Scientist: The target is a YCII-related domain-containing protein: MTRFLITYHGMPYPEREVIEPLRRALREWTEKSLGSALVDFGTPLLLGGQLSDGQATDAVQIDGYTIIEARDLADARALLADHPYLARGGTIQINECVEL

The starting antibody Fv, numbered sequentially along each chain, is: VH: DVQLQESGPSLVKPSQTLSLTCSVTGDSFLLMRWSWIRKFPGNRLEYMGYVSFEGGTYYNPSLKSRISITRDTSKNQYYLDLNSVTTEDTATYYCANFGLKYWGQGTLVTVSA VL: DIVLTQSPATLSVTPGNSVSLSCRASQSIDADLHWYQQKSHESPRLLIKYASVLQSGIPSRFSGSGSGTDFTLSINSVETEDFGMYFCQQNYNKPHTFGGGTKLEIK

Colleague: All structures and binding outcomes here are computed predictions, not measurements.

Scientist: The first step combines heavy L30->F, M32->I and F53->Y with light V53->I. In order, the old residues touch target P21 and R88, A87, E17 and V18, and A78. Does this weaken binding?

Colleague: Yes, greatly, by prediction. No reliable pose emerges, so no one change can be blamed. The starting design remains the parent.

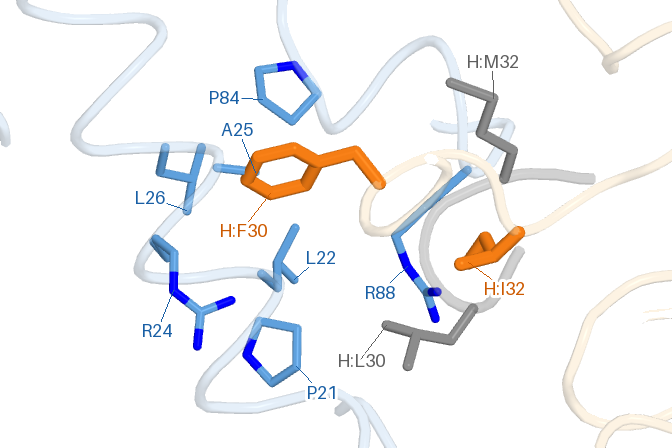
Heavy L30->F and M32->I overlaid on the parent's pose near target P21 and R88, with old side chains gray, new ones orange and target residues blue. Dashes in these pictures mark polar contacts in a single prediction; the discussion ignores those that don't recur across predictions.

Scientist: Heavy L31 lies against target P21 and L22. Up, down or flat after L31->G?

Colleague: Far down in the prediction, with no dependable pose. Glycine removes the side chain covering this hydrophobic helix patch and probably loosens the loop too.

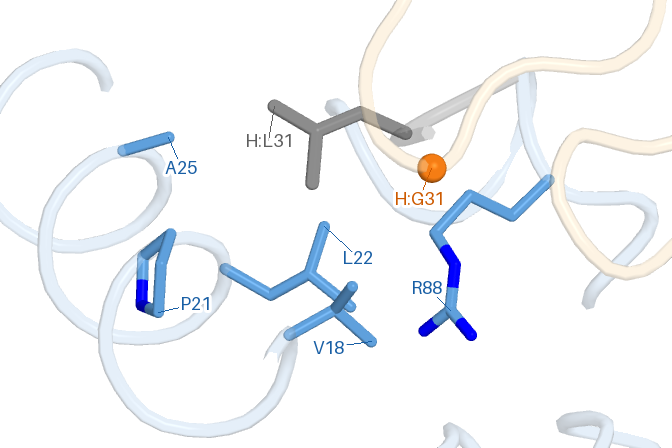
Heavy L31->G beside target P21 and L22.

Scientist: Predict the effect of heavy F53->Y with light D30->F, A31->S and Q55->R. F53 rests on target E17 and V18, D30 salt-bridges target R77, A31 touches R77, and Q55 has no lasting contact.

Colleague: Complex formation is predicted to be disfavoured. Heavy Y53 adds a hydrogen bond to E17, heavy K101 pairs with target D82, and light S31 still touches R77. But light F30 loses the salt bridge, which may outweigh those gains.

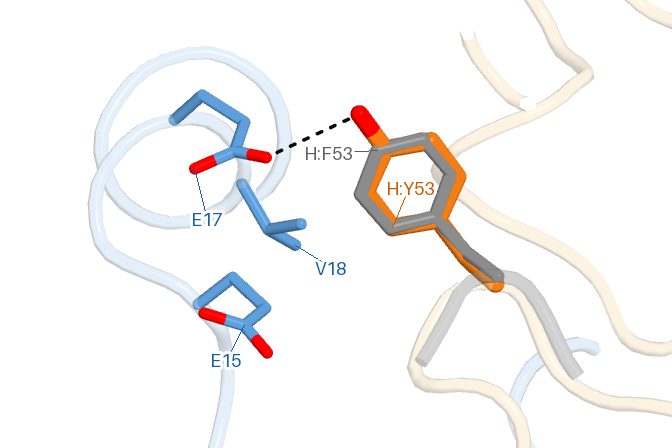
Heavy F53->Y with target E15, E17 and V18.

Scientist: Heavy F98, in CDR-H3, sits on target G89. Does F98->N weaken binding?

Colleague: No, predicted binding strengthens, and this becomes the parent. N98 only grazes target L86, A87 and G89. Light V53 gains target A81, while heavy R33 loses its hydrogen bond to target R88's backbone. A smaller polar residue may suit the exposed backbone here.

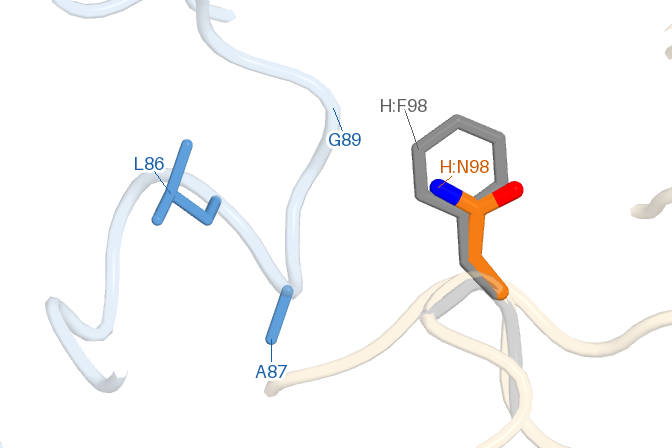
Heavy F98->N near target L86, A87 and G89.

Scientist: Next come heavy L30->F and M32->Y with light V53->I. L30 now contacts target V18, P21 and R88, M32 contacts A87, and V53 contacts A78 and A81. Which way does binding go?

Colleague: Down, as modelled. Heavy F30 reaches target L22, but heavy L31 loses P21 and L22, and the light chain loses contacts with R77 and A81. The larger rings may displace their neighbour L31.

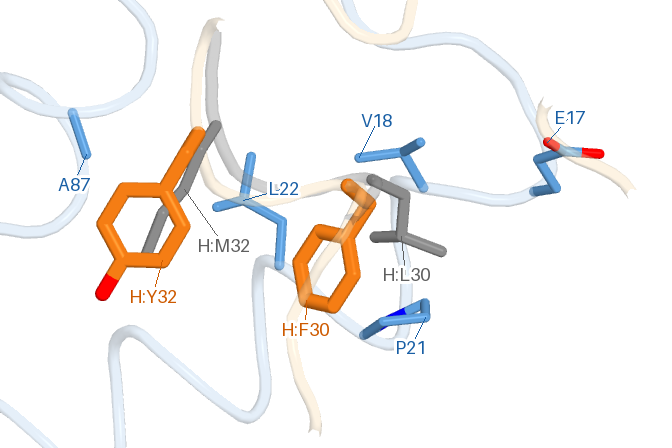
Heavy L30->F and M32->Y with target V18, P21, L22 and A87.

Scientist: Light A31 touches target R77. What does A31->V do to complex formation?

Colleague: It is predicted to be strongly disfavoured. Valine still touches R77, and heavy R33 regains its bond to target R88's backbone, so the contacts don't explain the drop.

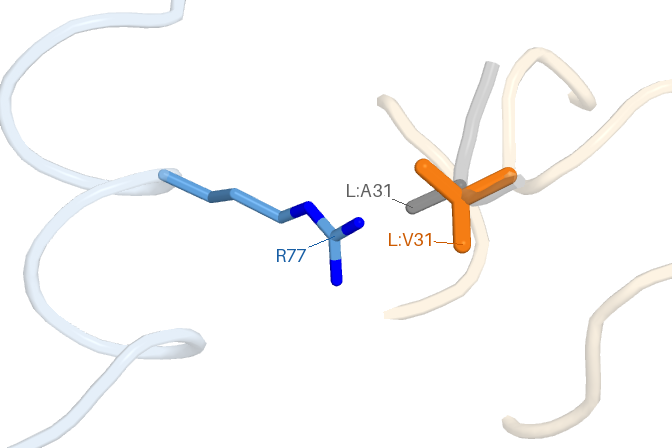
Light A31->V beside target R77.

Scientist: Now light A31->V, at that same R77 contact, comes with light D32->N and H96->F and heavy G56->D, three positions without stable contacts. Is binding weakened?

Colleague: No, it is predicted to strengthen, and all four carry forward. V31 stays on R77, and the others still make no stable contact. Since valine alone fared badly, its companions presumably help indirectly, perhaps by shaping the loops.

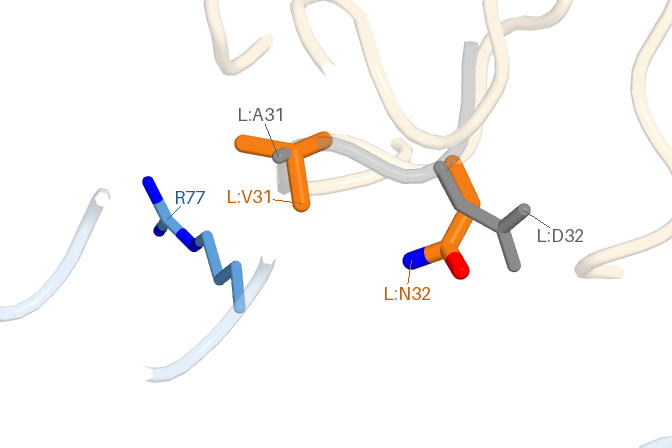
Light A31->V and D32->N near target R77.

Scientist: Heavy F53 covers target E17 and V18. Up, down or flat with F53->L?

Colleague: Sharply down, by prediction. Leucine merely brushes V18. Heavy L30 loses target V18 and its bond to R88, and heavy L31 loses P21. A broad ring here seems to steady the neighbouring loop as well.

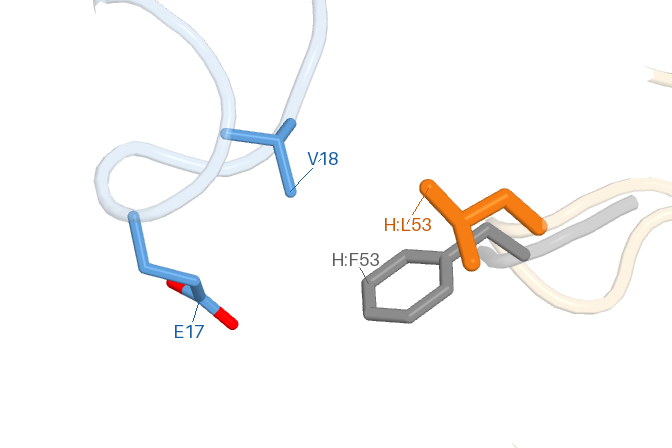
Heavy F53->L with target E17 and V18.

Scientist: What is your prediction for heavy F53->Y, at that same site, with light V53->I and N93->S? V53 touches target A78 and A81, and N93 has no steady partner.

Colleague: Complex formation is predicted to be favoured, giving a new parent. Tyrosine keeps the ring's packing and hydrogen-bonds to E17, while light I53 touches only A78 and S93 stays unengaged. The hydroxyl is a plausible contributor, though it isn't isolated.

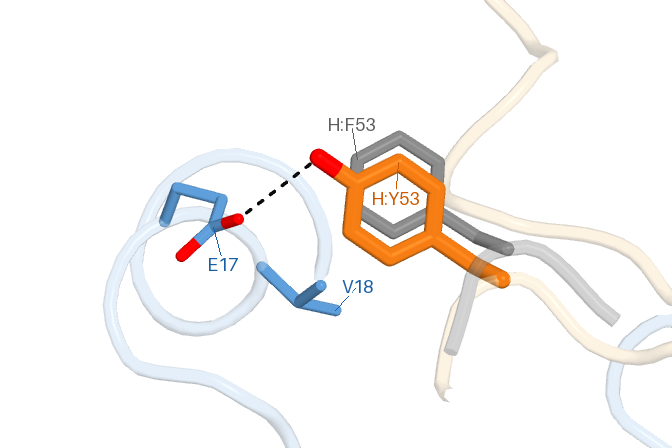
Heavy F53->Y against target E17 and V18.

Scientist: Take heavy R33->D, E54->Y and D56->G with light V31->D. R33 bonds backbone to backbone with target A87 and lies on R88 and G89. E54 touches E15 and salt-bridges R88, D56 grazes P12, and V31 touches R77. Does binding weaken?

Colleague: Yes, severely in the model, with no trustworthy pose. Removing the charge that pairs with R88 is one possible cause among several.

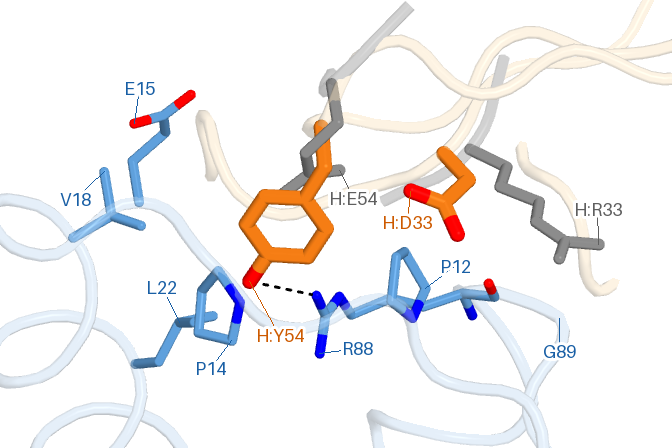
Heavy E54->Y and R33->D near target E15, R88 and G89.

Scientist: Consider heavy Y53->S with light D30->Y and K49->F. Y53 holds target E17 and V18, and D30 pairs with R77. K49, a framework residue, salt-bridges D82, touches A81 and bonds to its backbone. Up, down or flat?

Colleague: Predicted binding falls steeply, and the pose is uncertain. Losing the heavy-chain ring and two salt bridges together is probably too much.

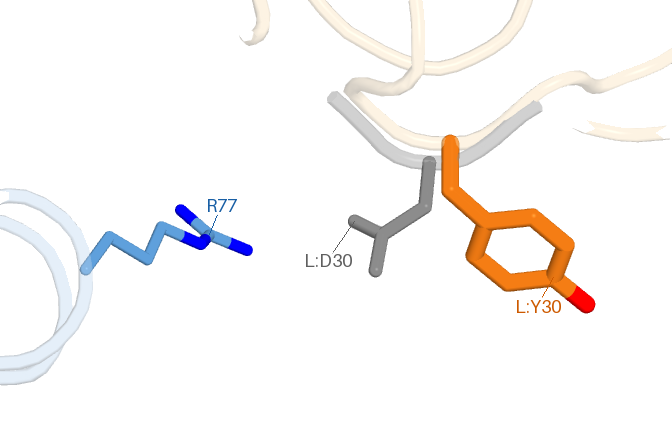
Light D30->Y overlaid on the parent's pose beside target R77.

Scientist: Predict the outcome of heavy L30->M, L31->I, R33->S and N98->F. The leucines cover target V18, P21 and L22, with L30 also bonding to R88. R33 spans A87 to G89, and N98 now hydrogen-bonds to L86's backbone.

Colleague: The complex is predicted to be heavily disfavoured. M30 disengages, I31 keeps only L22, and F98 trades the L86 bond for contact with G89. S33 keeps the A87 bond, which needs no particular side chain, and bonds to R88's backbone. Heavy Y53 and E54 lose target E17 and E15, suggesting the grip on that whole helix slips.

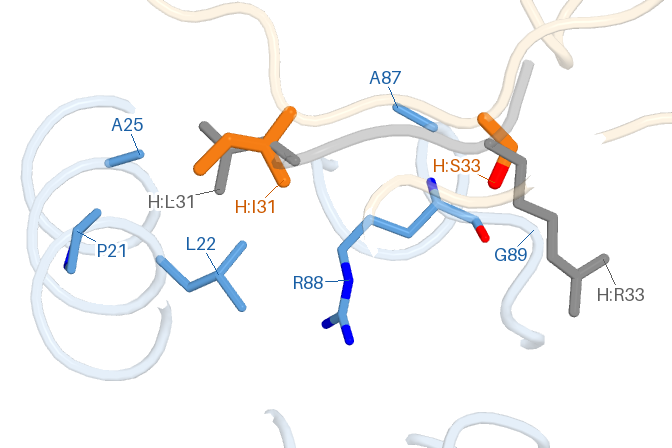
Heavy L31->I and R33->S near target L22, A87 and R88.

Scientist: Do heavy L31->T and light Y50->L and I53->T weaken binding? The old residues rest on target P21 and L22, A81 and L86, and A78, respectively.

Colleague: Yes, the predicted loss is large, with no settled pose. Each change shrinks a side chain lying on nonpolar surface, which likely costs packing on both chains.

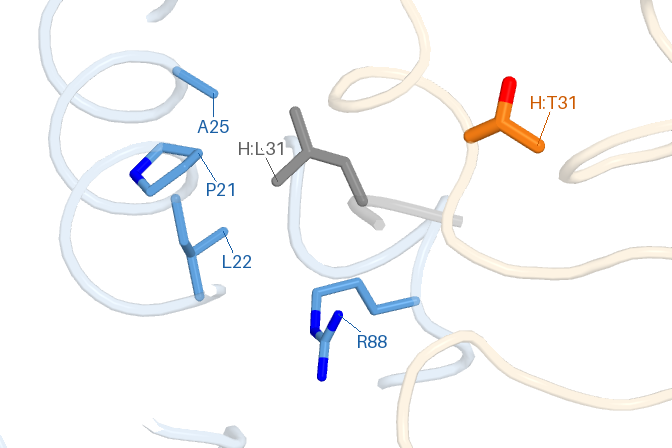
Heavy L31->T overlaid on the parent's pose near target P21 and L22.

Scientist: Heavy Y53 bonds to target E17 and lies across it and V18. Where does Y53->L send binding?

Colleague: Far down, as computed. Leucine keeps only V18. Heavy L30 again loses its V18 and R88 contacts, and heavy R33 loses its bond to target A87. Hydrophobicity alone apparently cannot replace the ring.

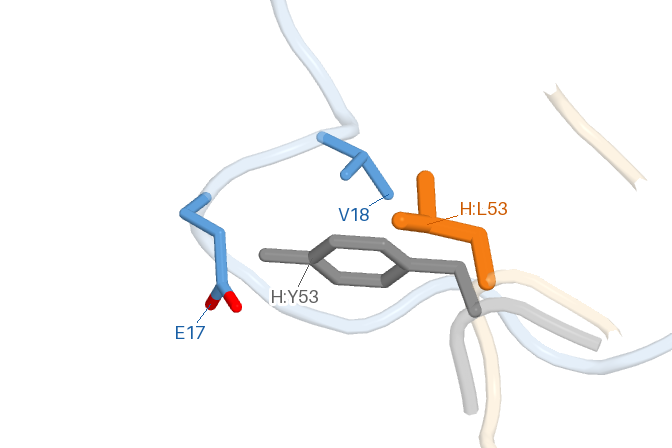
Heavy Y53->L with target E17 and V18.

Scientist: How does the complex fare with heavy L30->S and L31->P plus light V31->Q and Y50->W? The leucines sit on target V18, P21 and L22, V31 on R77, and Y50 on A81 and L86.

Colleague: Its formation is predicted to be much less favourable, and no convincing pose appears. Serine gives up hydrophobic surface and proline may distort the loop, though the light changes could also contribute.

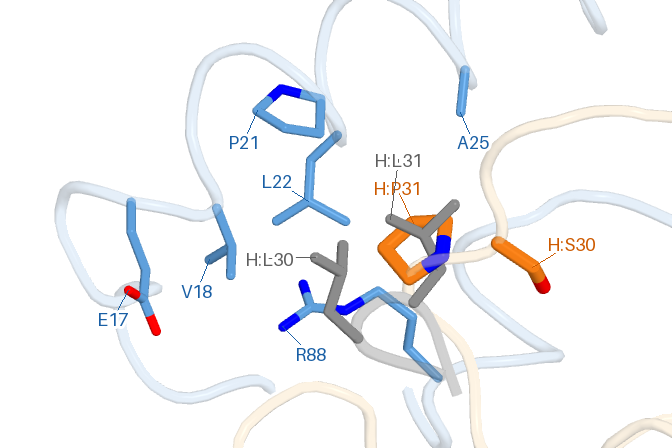
Heavy L31->P and L30->S near target V18, P21 and L22.

Scientist: Next are heavy L31->F, Y53->R and D56->I with light Y50->F. L31 meets target P21 and L22, Y53 meets E17 and V18, D56 skims P12, and Y50 meets A81 and L86. Weaker binding?

Colleague: Yes, much weaker by prediction. Heavy F31 adds target A25, while I56 and light F50 preserve the old contacts. Heavy R53 salt-bridges E17 but leaves V18, and heavy L30 loses V18 and R88. That echoes the leucine results, suggesting a charge pair cannot replace the ring either.

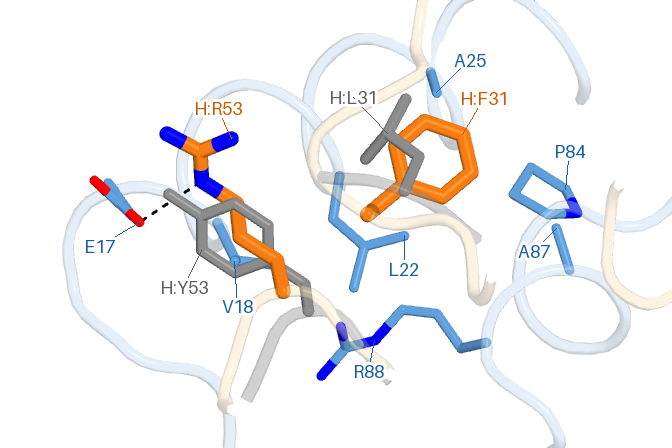
Heavy L31->F and Y53->R near target E17, V18, L22 and A25.

Scientist: Light S52 has no steady contact. Up, down or flat after S52->N?

Colleague: Essentially flat in the prediction, so the parent stays. Asparagine finds no partner either, as expected for a mild swap outside the contact surface.

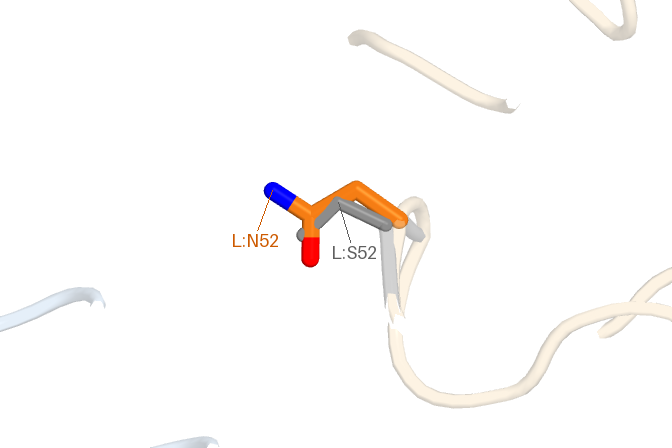
Light S52->N, with no target residue close enough to draw.

Scientist: Predict the effect of heavy L31->I and N98->S with light K49->N and I53->Q. L31 covers target P21 and L22, N98 bonds to L86, K49 holds A81 and D82, and I53 touches A78.

Colleague: Complex formation is predicted to suffer badly, with no reliable pose. Asparagine cannot replace lysine's salt bridge, but the other changes may share the blame.

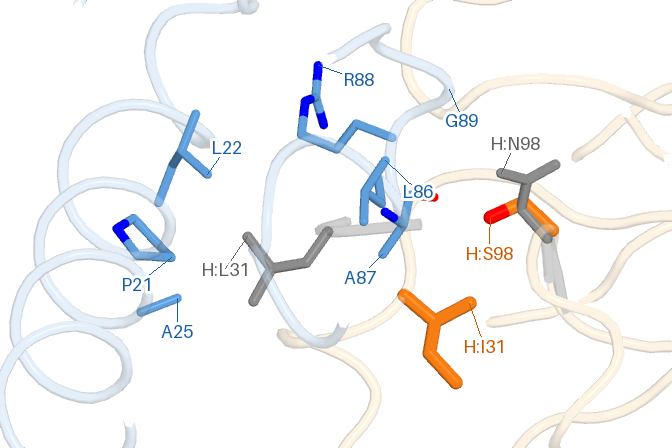
Heavy L31->I and N98->S overlaid on the parent's pose near target P21, L22 and L86.

Scientist: Which design is best overall?

Colleague: The parent carrying heavy F53->Y, G56->D and F98->N with light A31->V, D32->N, V53->I, N93->S and H96->F. It is predicted to bind far better than the start, through a confidently modelled interface.

Its sequence is: VH: DVQLQESGPSLVKPSQTLSLTCSVTGDSFLLMRWSWIRKFPGNRLEYMGYVSYEGDTYYNPSLKSRISITRDTSKNQYYLDLNSVTTEDTATYYCANNGLKYWGQGTLVTVSA VL: DIVLTQSPATLSVTPGNSVSLSCRASQSIDVNLHWYQQKSHESPRLLIKYASILQSGIPSRFSGSGSGTDFTLSINSVETEDFGMYFCQQNYSKPFTFGGGTKLEIK

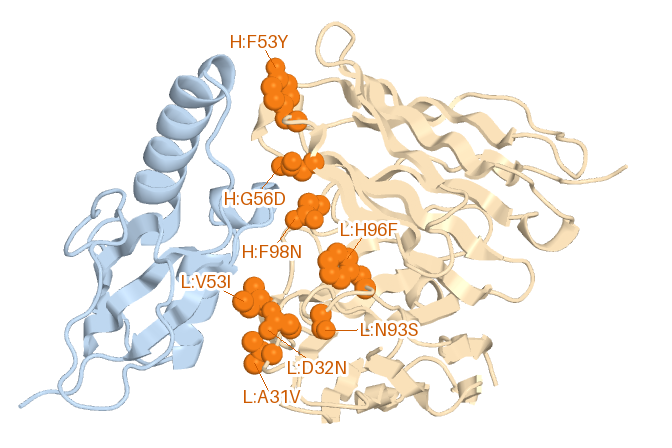
The final complex, with the target pale blue, the binder pale orange and side chains that differ from the start as orange spheres.

Scientist: So what does this target want from a binder?

Colleague: The predictions favour leucines at heavy 30 and 31 over target V18, P21 and L22, and an aromatic ring at heavy 53, with tyrosine also bonding to target E17. Heavy R33 follows target A87 to G89, and a small polar asparagine at heavy 98 reaches L86's backbone. Light V31, Y50 and I53 pack against target R77, A81 and L86, and A78, respectively.

The favoured designs also keep three charge pairs: heavy E54 with target R88, light D30 with target R77, and light K49 with target D82. The predictions argue against breaking these or replacing the leucines, though most of that evidence comes from combined changes. The clearest things to avoid are glycine at heavy 31, leucine at heavy 53, and light V31 without the changes that accompanied it.